Redesigning a minibinder for a CopG family regulator

The target is a CopG family transcriptional regulator from Alphaproteobacteria.

Target sequence: MKPRHHVYLDDELTAELDRLARGPGTSKSAIVAGALREHFRRRGMREIDELLKPRLDRMAADQRRLARDMNVLLESVSFFLSFQFSLTAQIPEPDAAARAIGRERFQKFIDQVGRRIAGTETSDMLTVQEDAA

Starting binder: RRRRRRRRSRRRRRRIAIFLVTLVEMLLDQYGDSEAAKDFARKVLSLIADVDAVKDDVKRLRKRIS

Backbone model:
């Protein structure tokens, strides 16, 4: 048993509905039901598109930021190599003492980077606490 | 979700900038009179000058090589 619905339609829509309903194998109810089904189908598709587009836009933005970071590193390595090729043009193969100095310098550098990163993370923690207070 | 991705991106940028500013500082400590080291420093510092976490370091190092 189908429930009855009462609606108001303007004259143009009423005339089109009446004309189409005179066709074989159809009715006003069939035309309206088909139009409503199509409306709901399109609305569902639009809702899916609306959910996907912002996510794709965010992914594209993240990719651009990553590419920029990669370019900064690549350029920095290139500048470093230009400097190092000049600095090391006439330097012989390092001996054991020179290699030991190199290991010590590298370890000090990595430790300093680690301390500075940790210091930044501590500052972020204090800022979060102040915002929550 | 948006906040986590932005946080991750900012953290990566910050770590790269800290790595690079520390490298510049170390090389200037070793070769500070070298024009080649100063040229390297100017180029790298310009790549990271807009990163808040290293902004004071960049300013200090630029003054040091001016």
């Amino acid at each position: 048993m189908k429930p009855r619905h009462h609606v108001y339609l303007d004259d143009e829509l009423t005339a089109e509905l009446d004309r189409l309903a005179r066709g074989p194998g159809t009715s006003k109810s069939a035309i309206v039901a088909g139009a409503l089904r199509e409306h709901f189908r399109r609305r569902g598709m639009r809702e899916i598109d609306e959910l996907l587009k912002p996510r794709l836009d965010r992914m594209a933005a993240d990719q651009r930021r990553l590419a920029r970071d990669m370019n900064v590193l690549l350029e920095s390595v290139s500048f470093f190599l230009s400097f190092q090729f000049s600095l090391t043009a006439q330097i012989p193969e390092p001996d054991a003492a020179a290699r030991a100095i190199g290991r010590e310098r590298f370890q000090k550098f990595i430790d300093q980077v680690g301390r500075r990163i940790a210091g930044t993370e501590t500052s972020d923690m204090l800022t979060v606490q102040e915002d929550a207070a | 979700r948006r906040r986590r991705r932005r946080r991750r991106s900012r953290r990566r940028r910050r770590r790269i900038a800290i790595f690079l500013v520390t490298l510049v500082e170390m090389l200037l400590d070793q070769y500070g009179d070298s024009e080649a080291a100063k040229d390297f420093a100017r180029k790298v510092l310009s790549l990271i000058a807009d990163v808040d976490a290293v902004k004071d370091d960049v300013k200090r190092l630029r003054k040091r090589i001016s």

All structures and binding changes described here are predicted by computer, and none has been observed in an experiment.

Q: Does R12Y enhance predicted affinity over the starting binder, our incumbent (the best design so far)?

A: No, it diminishes it. In the binder's first helix, R12 rests against target L66 and D69 and forms a salt bridge with the latter. Tyrosine finds no lasting contact, and the bridge from binder R11 to target E121 also goes. A neutral ring is probably a poor replacement for a positive charge beside D69.

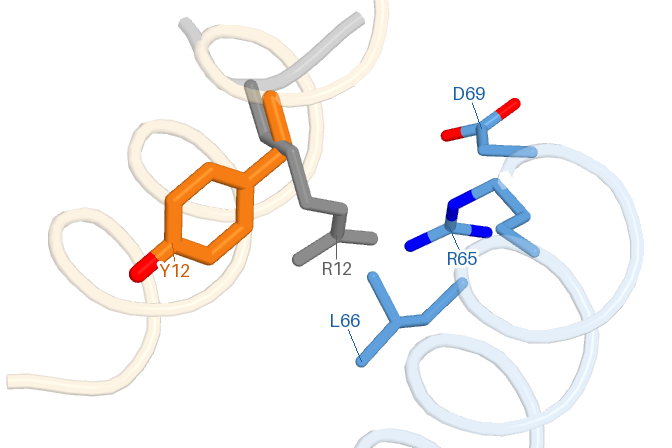
R12Y beside target R65, L66 and D69, with the old side chain gray, the new one orange and target residues blue. In every panel, a dashed line is a polar contact in that particular model; the description keeps to bonds found in a majority of the models.

Q: Any binding benefit from R12A/F19Y?

A: None, the pair is a predicted liability. Alanine cannot bridge to target D69, and tyrosine adds a hydroxyl where binder F19 meets the target's nonpolar F109 and V113. The variant cannot be placed reliably, so its new contacts are unknown.

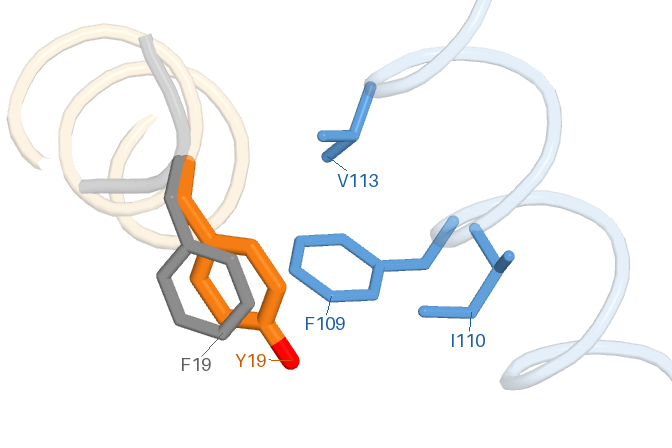
F19Y with target F109, I110 and V113.

Q: Should I expect R6S to boost binding?

A: No, expect essentially no change. Neither arginine nor serine at this first-helix position keeps hold of the target, which suggests the charge is dispensable. The incumbent stays.

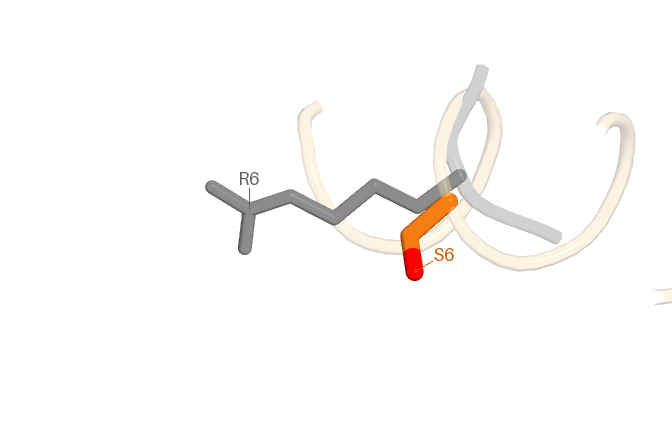
R6S, with no target residue near enough to draw.

Q: Is R5N/R12Y/R13N/V44L predicted to bind more strongly?

A: No, it is predicted to bind far more weakly. Binder R5 and R13 sit near like charges, target R58 and R68, so neutralizing them looks attractive. But this step also removes R12's salt bridge and enlarges binder V44, which lies against target S76. No trustworthy complex emerges to separate these effects.

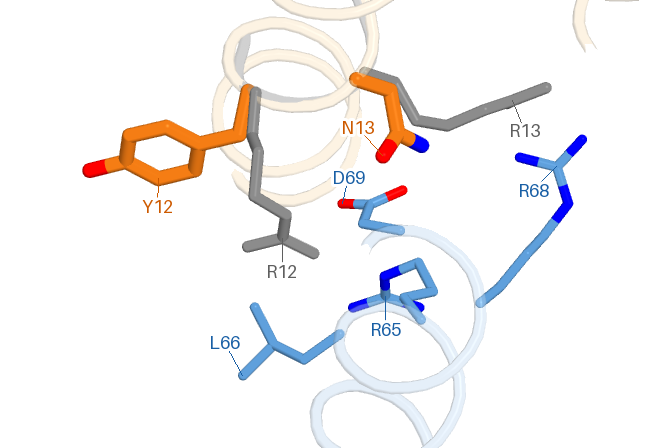
R12Y/R13N with target R65, L66, R68 and D69.

Q: Is R1S an upgrade?

A: No, more of a predicted sidegrade. At the binder's tip, R1 lies near target R55, while serine makes no persistent contact. Repulsion in a terminal loop may cost little, and the substitution is not kept.

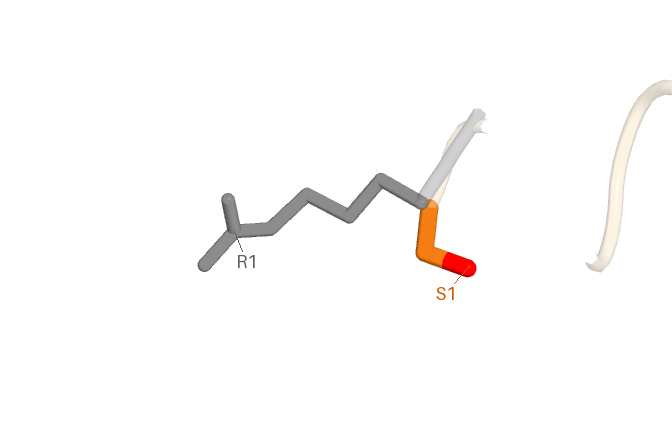
R1S, with no target residue within drawing range.

Q: Does I16F/L47F show enhanced affinity over the incumbent?

A: No, computed affinity is diminished. Binder I16 fits against target D69 and L73, and L47, in the second helix, against target V72, E75 and F79. Rigid rings may be too bulky for one or both sites, though the variant's placement is uncertain.

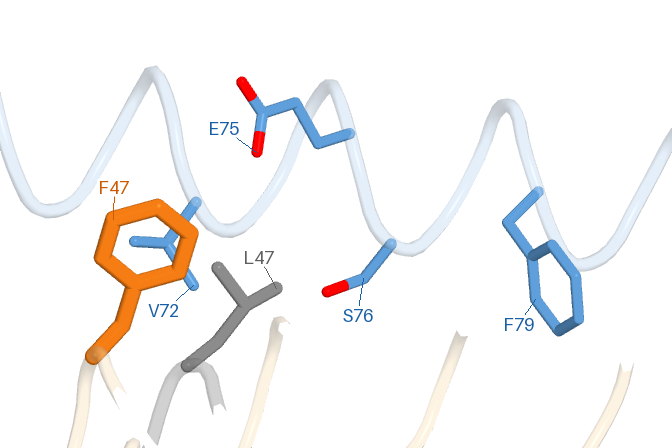
L47F with target V72, E75, S76 and F79.

Q: Any binding benefit from R11Q/L23I/E25M/Q30L?

A: None, it is a large predicted liability. Two salt bridges lose their binder partner: R11 with target E121, and E25 with target R116. The step also reshapes binder L23 and Q30, which touch target F109 and R105 respectively. Lost charge pairing is a plausible cause, but there is no dependable structure to check.

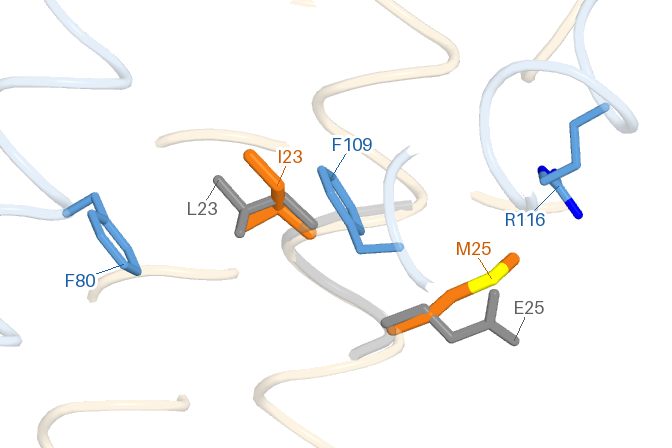
L23I/E25M with target F80, F109 and R116.

Q: Should I expect A36W/F40I to boost binding?

A: No, expect a decline. In the binder's second helix, W36 keeps alanine's contact with target F83 and also reaches S86. I40 touches target F79 and F83, where F40 touched F79 and F80. Binder L47 also leaves target F79, and R11 loses its salt bridge. Moving the bulk around seems to disturb the fit to this aromatic patch.

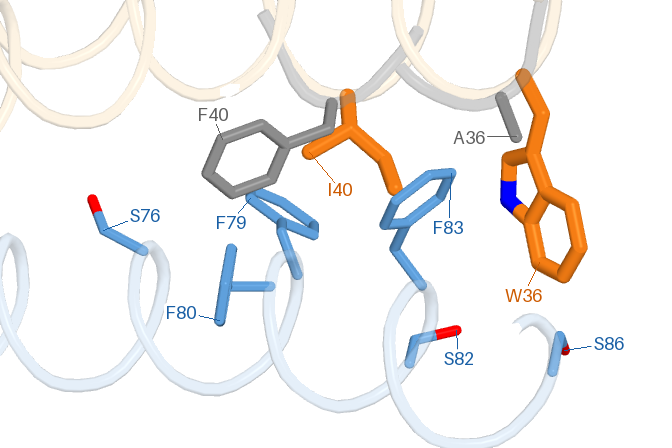
A36W/F40I with target F79, F80, F83 and S86.

Q: Is R15S/Q30W/F40W/I48Y predicted to bind more strongly?

A: No, much more weakly, according to the model. Serine cannot reproduce binder R15's salt bridge to target E121 and offers less surface to target I117. The tryptophans add bulk at positions facing target R105, F79 and F80, while binder I48 has no stable contact to lose. With the binding geometry unresolved, the blame cannot be divided.

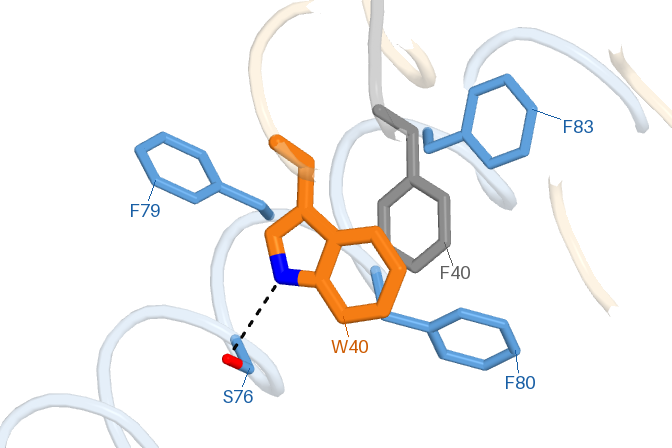
F40W with target S76, F79, F80 and F83.

Q: Is I16F/L23W an upgrade?

A: No, a steep predicted downgrade. Binder I16 and L23 already nestle against the target, near its L73 and F109 respectively. Larger aromatics might push the first helix away, although the model settles on no convincing arrangement.

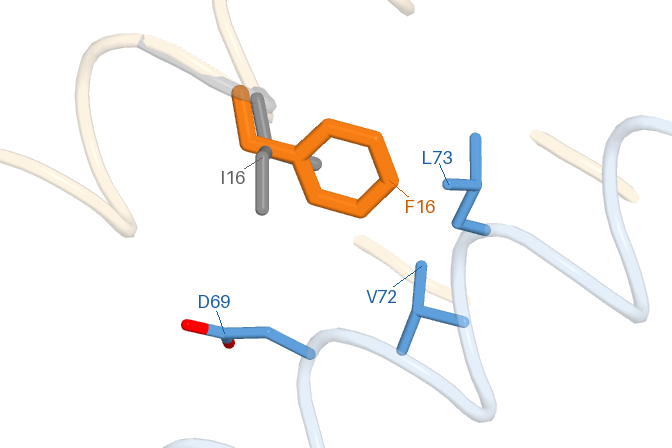
I16F with target D69, V72 and L73.

Q: Does I16S/I18V/E25Q/K43Q show enhanced affinity?

A: No, predicted affinity is greatly diminished. Here binder I16 shrinks, as does I18, which lies against target R116, I117 and T120. E25Q removes the charge paired with target R116, and K43Q alters a neighbor of target F79. Losing both nonpolar surface and a salt bridge could explain it, but the new contacts cannot be established.

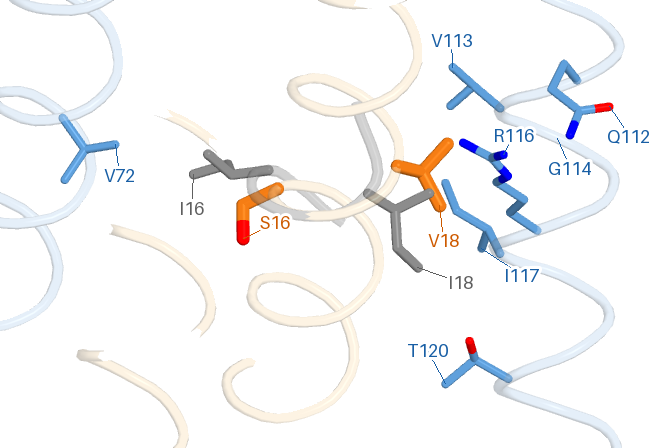
I16S/I18V laid onto the earlier design's pose, near target V72, V113, R116, I117 and T120.

Q: Any binding benefit from R12K/R14K?

A: None, it is modelled as a liability. Binder R12 and R14 bridge to target D69 and D124 respectively. Lysine keeps the charge but is shorter and lacks arginine's flat, hydrogen-bonding head. The variant's position is unclear, yet the result suggests that charge alone is not enough for at least one site.

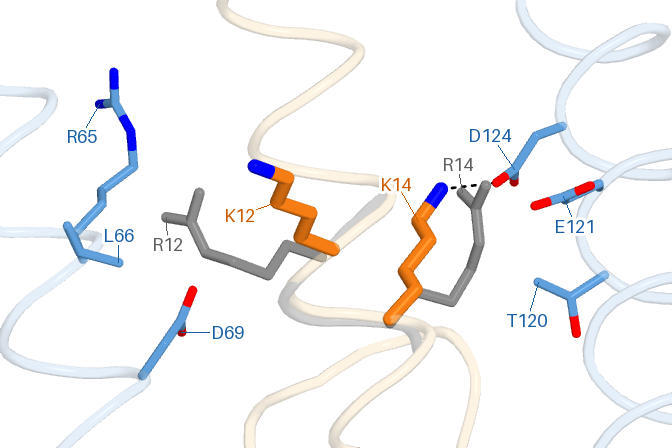
R12K/R14K with target L66, D69, T120 and D124.

Q: Should I expect R14M/A36D to boost binding?

A: Yes, a boost is predicted, and this becomes the incumbent. Binder M14 gives up the bridge to target D124, but keeps touching T120 and adds I117 and E121. A flexible nonpolar chain may suit that surface better. Binder D36 meets target F83, as alanine did. Since the substitutions arrive together, neither can claim the gain.

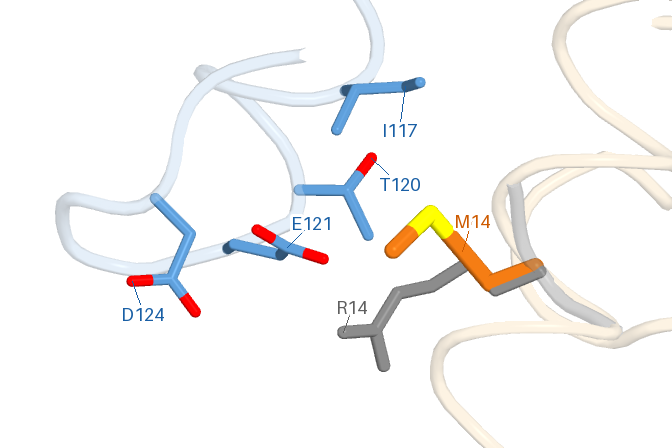
R14M with target I117, T120, E121 and D124.

Q: Is R13K/F19Y predicted to bind more strongly than the new incumbent?

A: No, modelled binding is far weaker. Binder K13 escapes the like charge of target R68 but only grazes D69. Y19 retains phenylalanine's partners, target F109 and V113. Nearby, binder I18 gains target V113, but L23 loses target F109, and R11 and R15 both lose their bridges to target E121. A hydroxyl in this greasy patch may shift the helix, though F19Y is never tested alone.

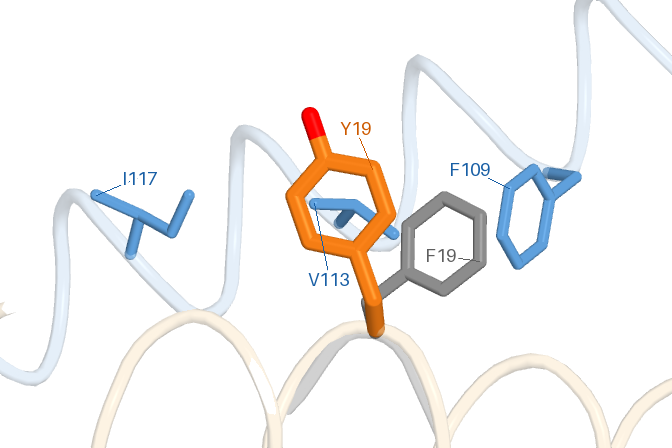
F19Y with target F109, V113 and I117.

Q: Is A37I an upgrade?

A: No, a major predicted downgrade. Both side chains touch target F83 from the second helix, but with isoleucine, binder L23 loses target F80 and binder Q30 loses target R105. The branched chain probably acts as a wedge where there is room for little more than a methyl group.

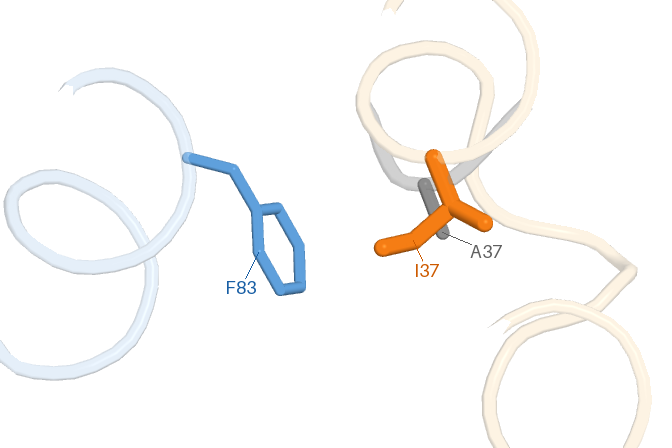
A37I with target F83.

Q: Does R5E/R6S/S34N/R62L show enhanced affinity?

A: Yes, predicted affinity is enhanced, and all four are carried forward. Binder R5 bridges to target D62 but sits near R58, whereas E5 lies against the target's positive R65. Binder R2 also leaves target R58. S6 now brushes target D62, loop residue N34 skims target L87 as well as F83, and the binder's third-helix position 62 stays out of contact. Less positive charge facing the target's arginines is a reasonable explanation, though no substitution is shown to be responsible.

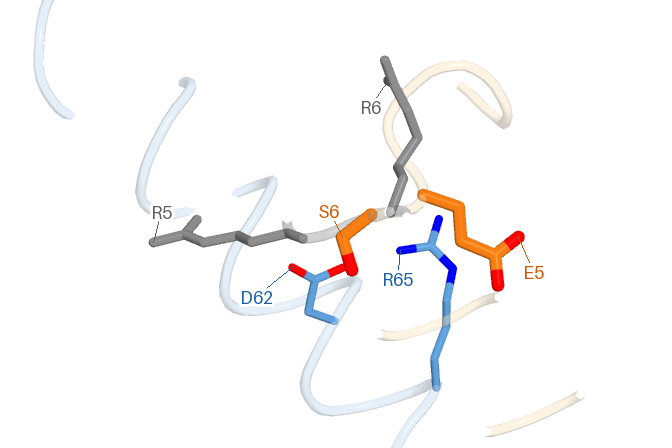
R5E/R6S with target D62 and R65, the old binder laid onto the new pose.

Q: Any binding benefit from E5T/I18R?

A: None, it is a severe predicted liability. Binder T5 touches target D62 instead of R65. R18 gains a hydrogen bond to target T120, but loses I117 and brings a positive charge beside R116. Binder R11 and M14 also let go of target E121. The hydrogen bond apparently cannot make up for these changes.

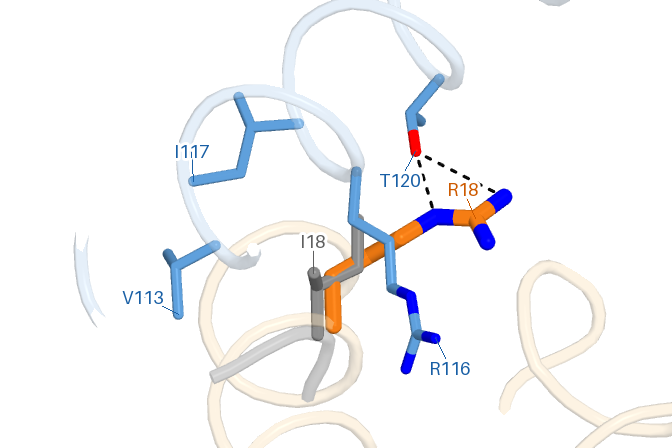
I18R with target V113, R116, I117 and T120.

Q: Should I expect R4H/R13Y to boost binding?

A: No, expect a sharp decline. Binder position 4 has no regular partner either way. In this incumbent, R13 bridges to target D69 despite the nearby target R65 and R68. Y13 touches D69 without a charge to offer, and binder R12 stops packing against it. Weakening the hold on this aspartate is the likeliest cost.

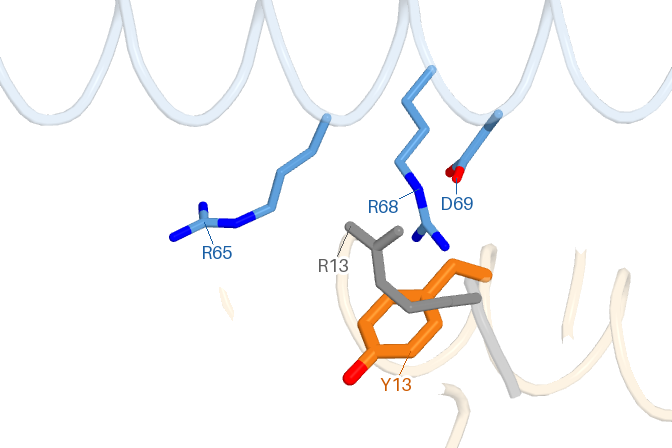
R13Y with target R65, R68 and D69.

Q: Is L27V predicted to bind more strongly?

A: Yes, it is predicted to bind more strongly and becomes the incumbent. Late in the first helix, L27 touches target F80 and F83, while valine keeps only F83. In exchange, binder D36 gains a hydrogen bond to target S86, and binder V44 reaches target F79. The shorter chain may let the second helix settle closer.

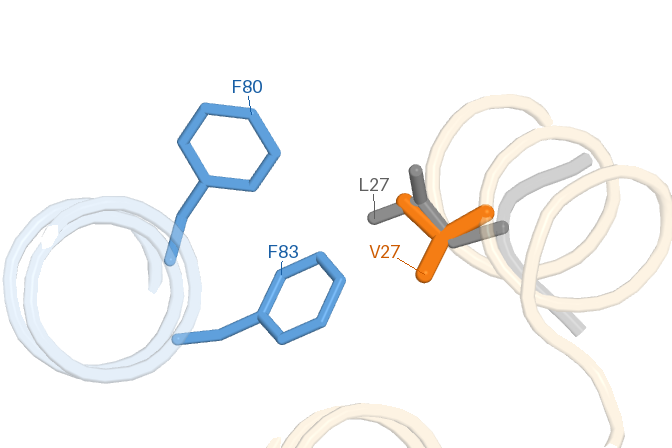
L27V with target F80 and F83.

The best design overall carries R5E/R6S/R14M/L27V/S34N/A36D/R62L. It is predicted to bind far better than the start, and its interface is modelled with confidence.

Final binder: RRRRESRRSRRRRMRIAIFLVTLVEMVLDQYGDNEDAKDFARKVLSLIADVDAVKDDVKRLLKRIS

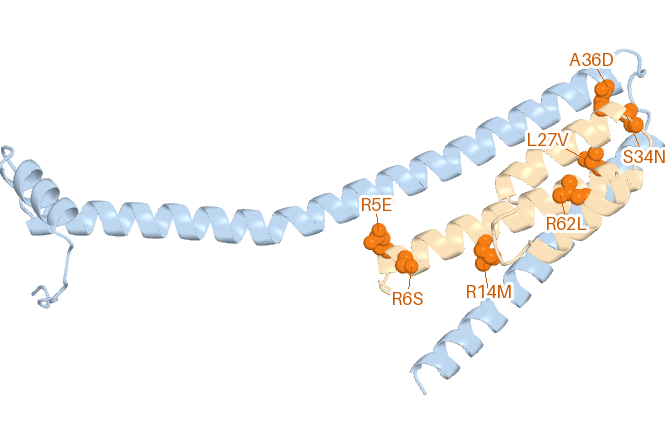
The final complex, with the target pale blue, the binder pale orange and side chains that differ from the start as orange spheres.

So what does this target want? The predictions favor a closely fitted nonpolar stripe along the binder's first helix: I16 on target L73, I18 on target I117, and F19, T22, L23 and M26 around target F109. In the second helix, binder F40, V44 and L47 gather around target F79. Facing target F83, compact side chains are favored, with single substitutions supporting valine over leucine at binder position 27 and alanine over isoleucine at 37.

Around that core, the predictions favor matched charges: binder R12 with target D69, R11 and R15 with target E121, E25 with target R116, and E5 with target R65. The best design also has methionine at 14 and a hydrogen-bonding aspartate at 36, while the binder's arginines at 1 and 6 look expendable.

The predictions argue most directly against tyrosine at binder position 12 and extra bulk at 37. Replacing binder R13, putting aromatics at 16, 23 or 47, swapping out F40, charging position 18 and adding a hydroxyl at 19 also look best avoided, although that evidence comes only from steps with several substitutions at once.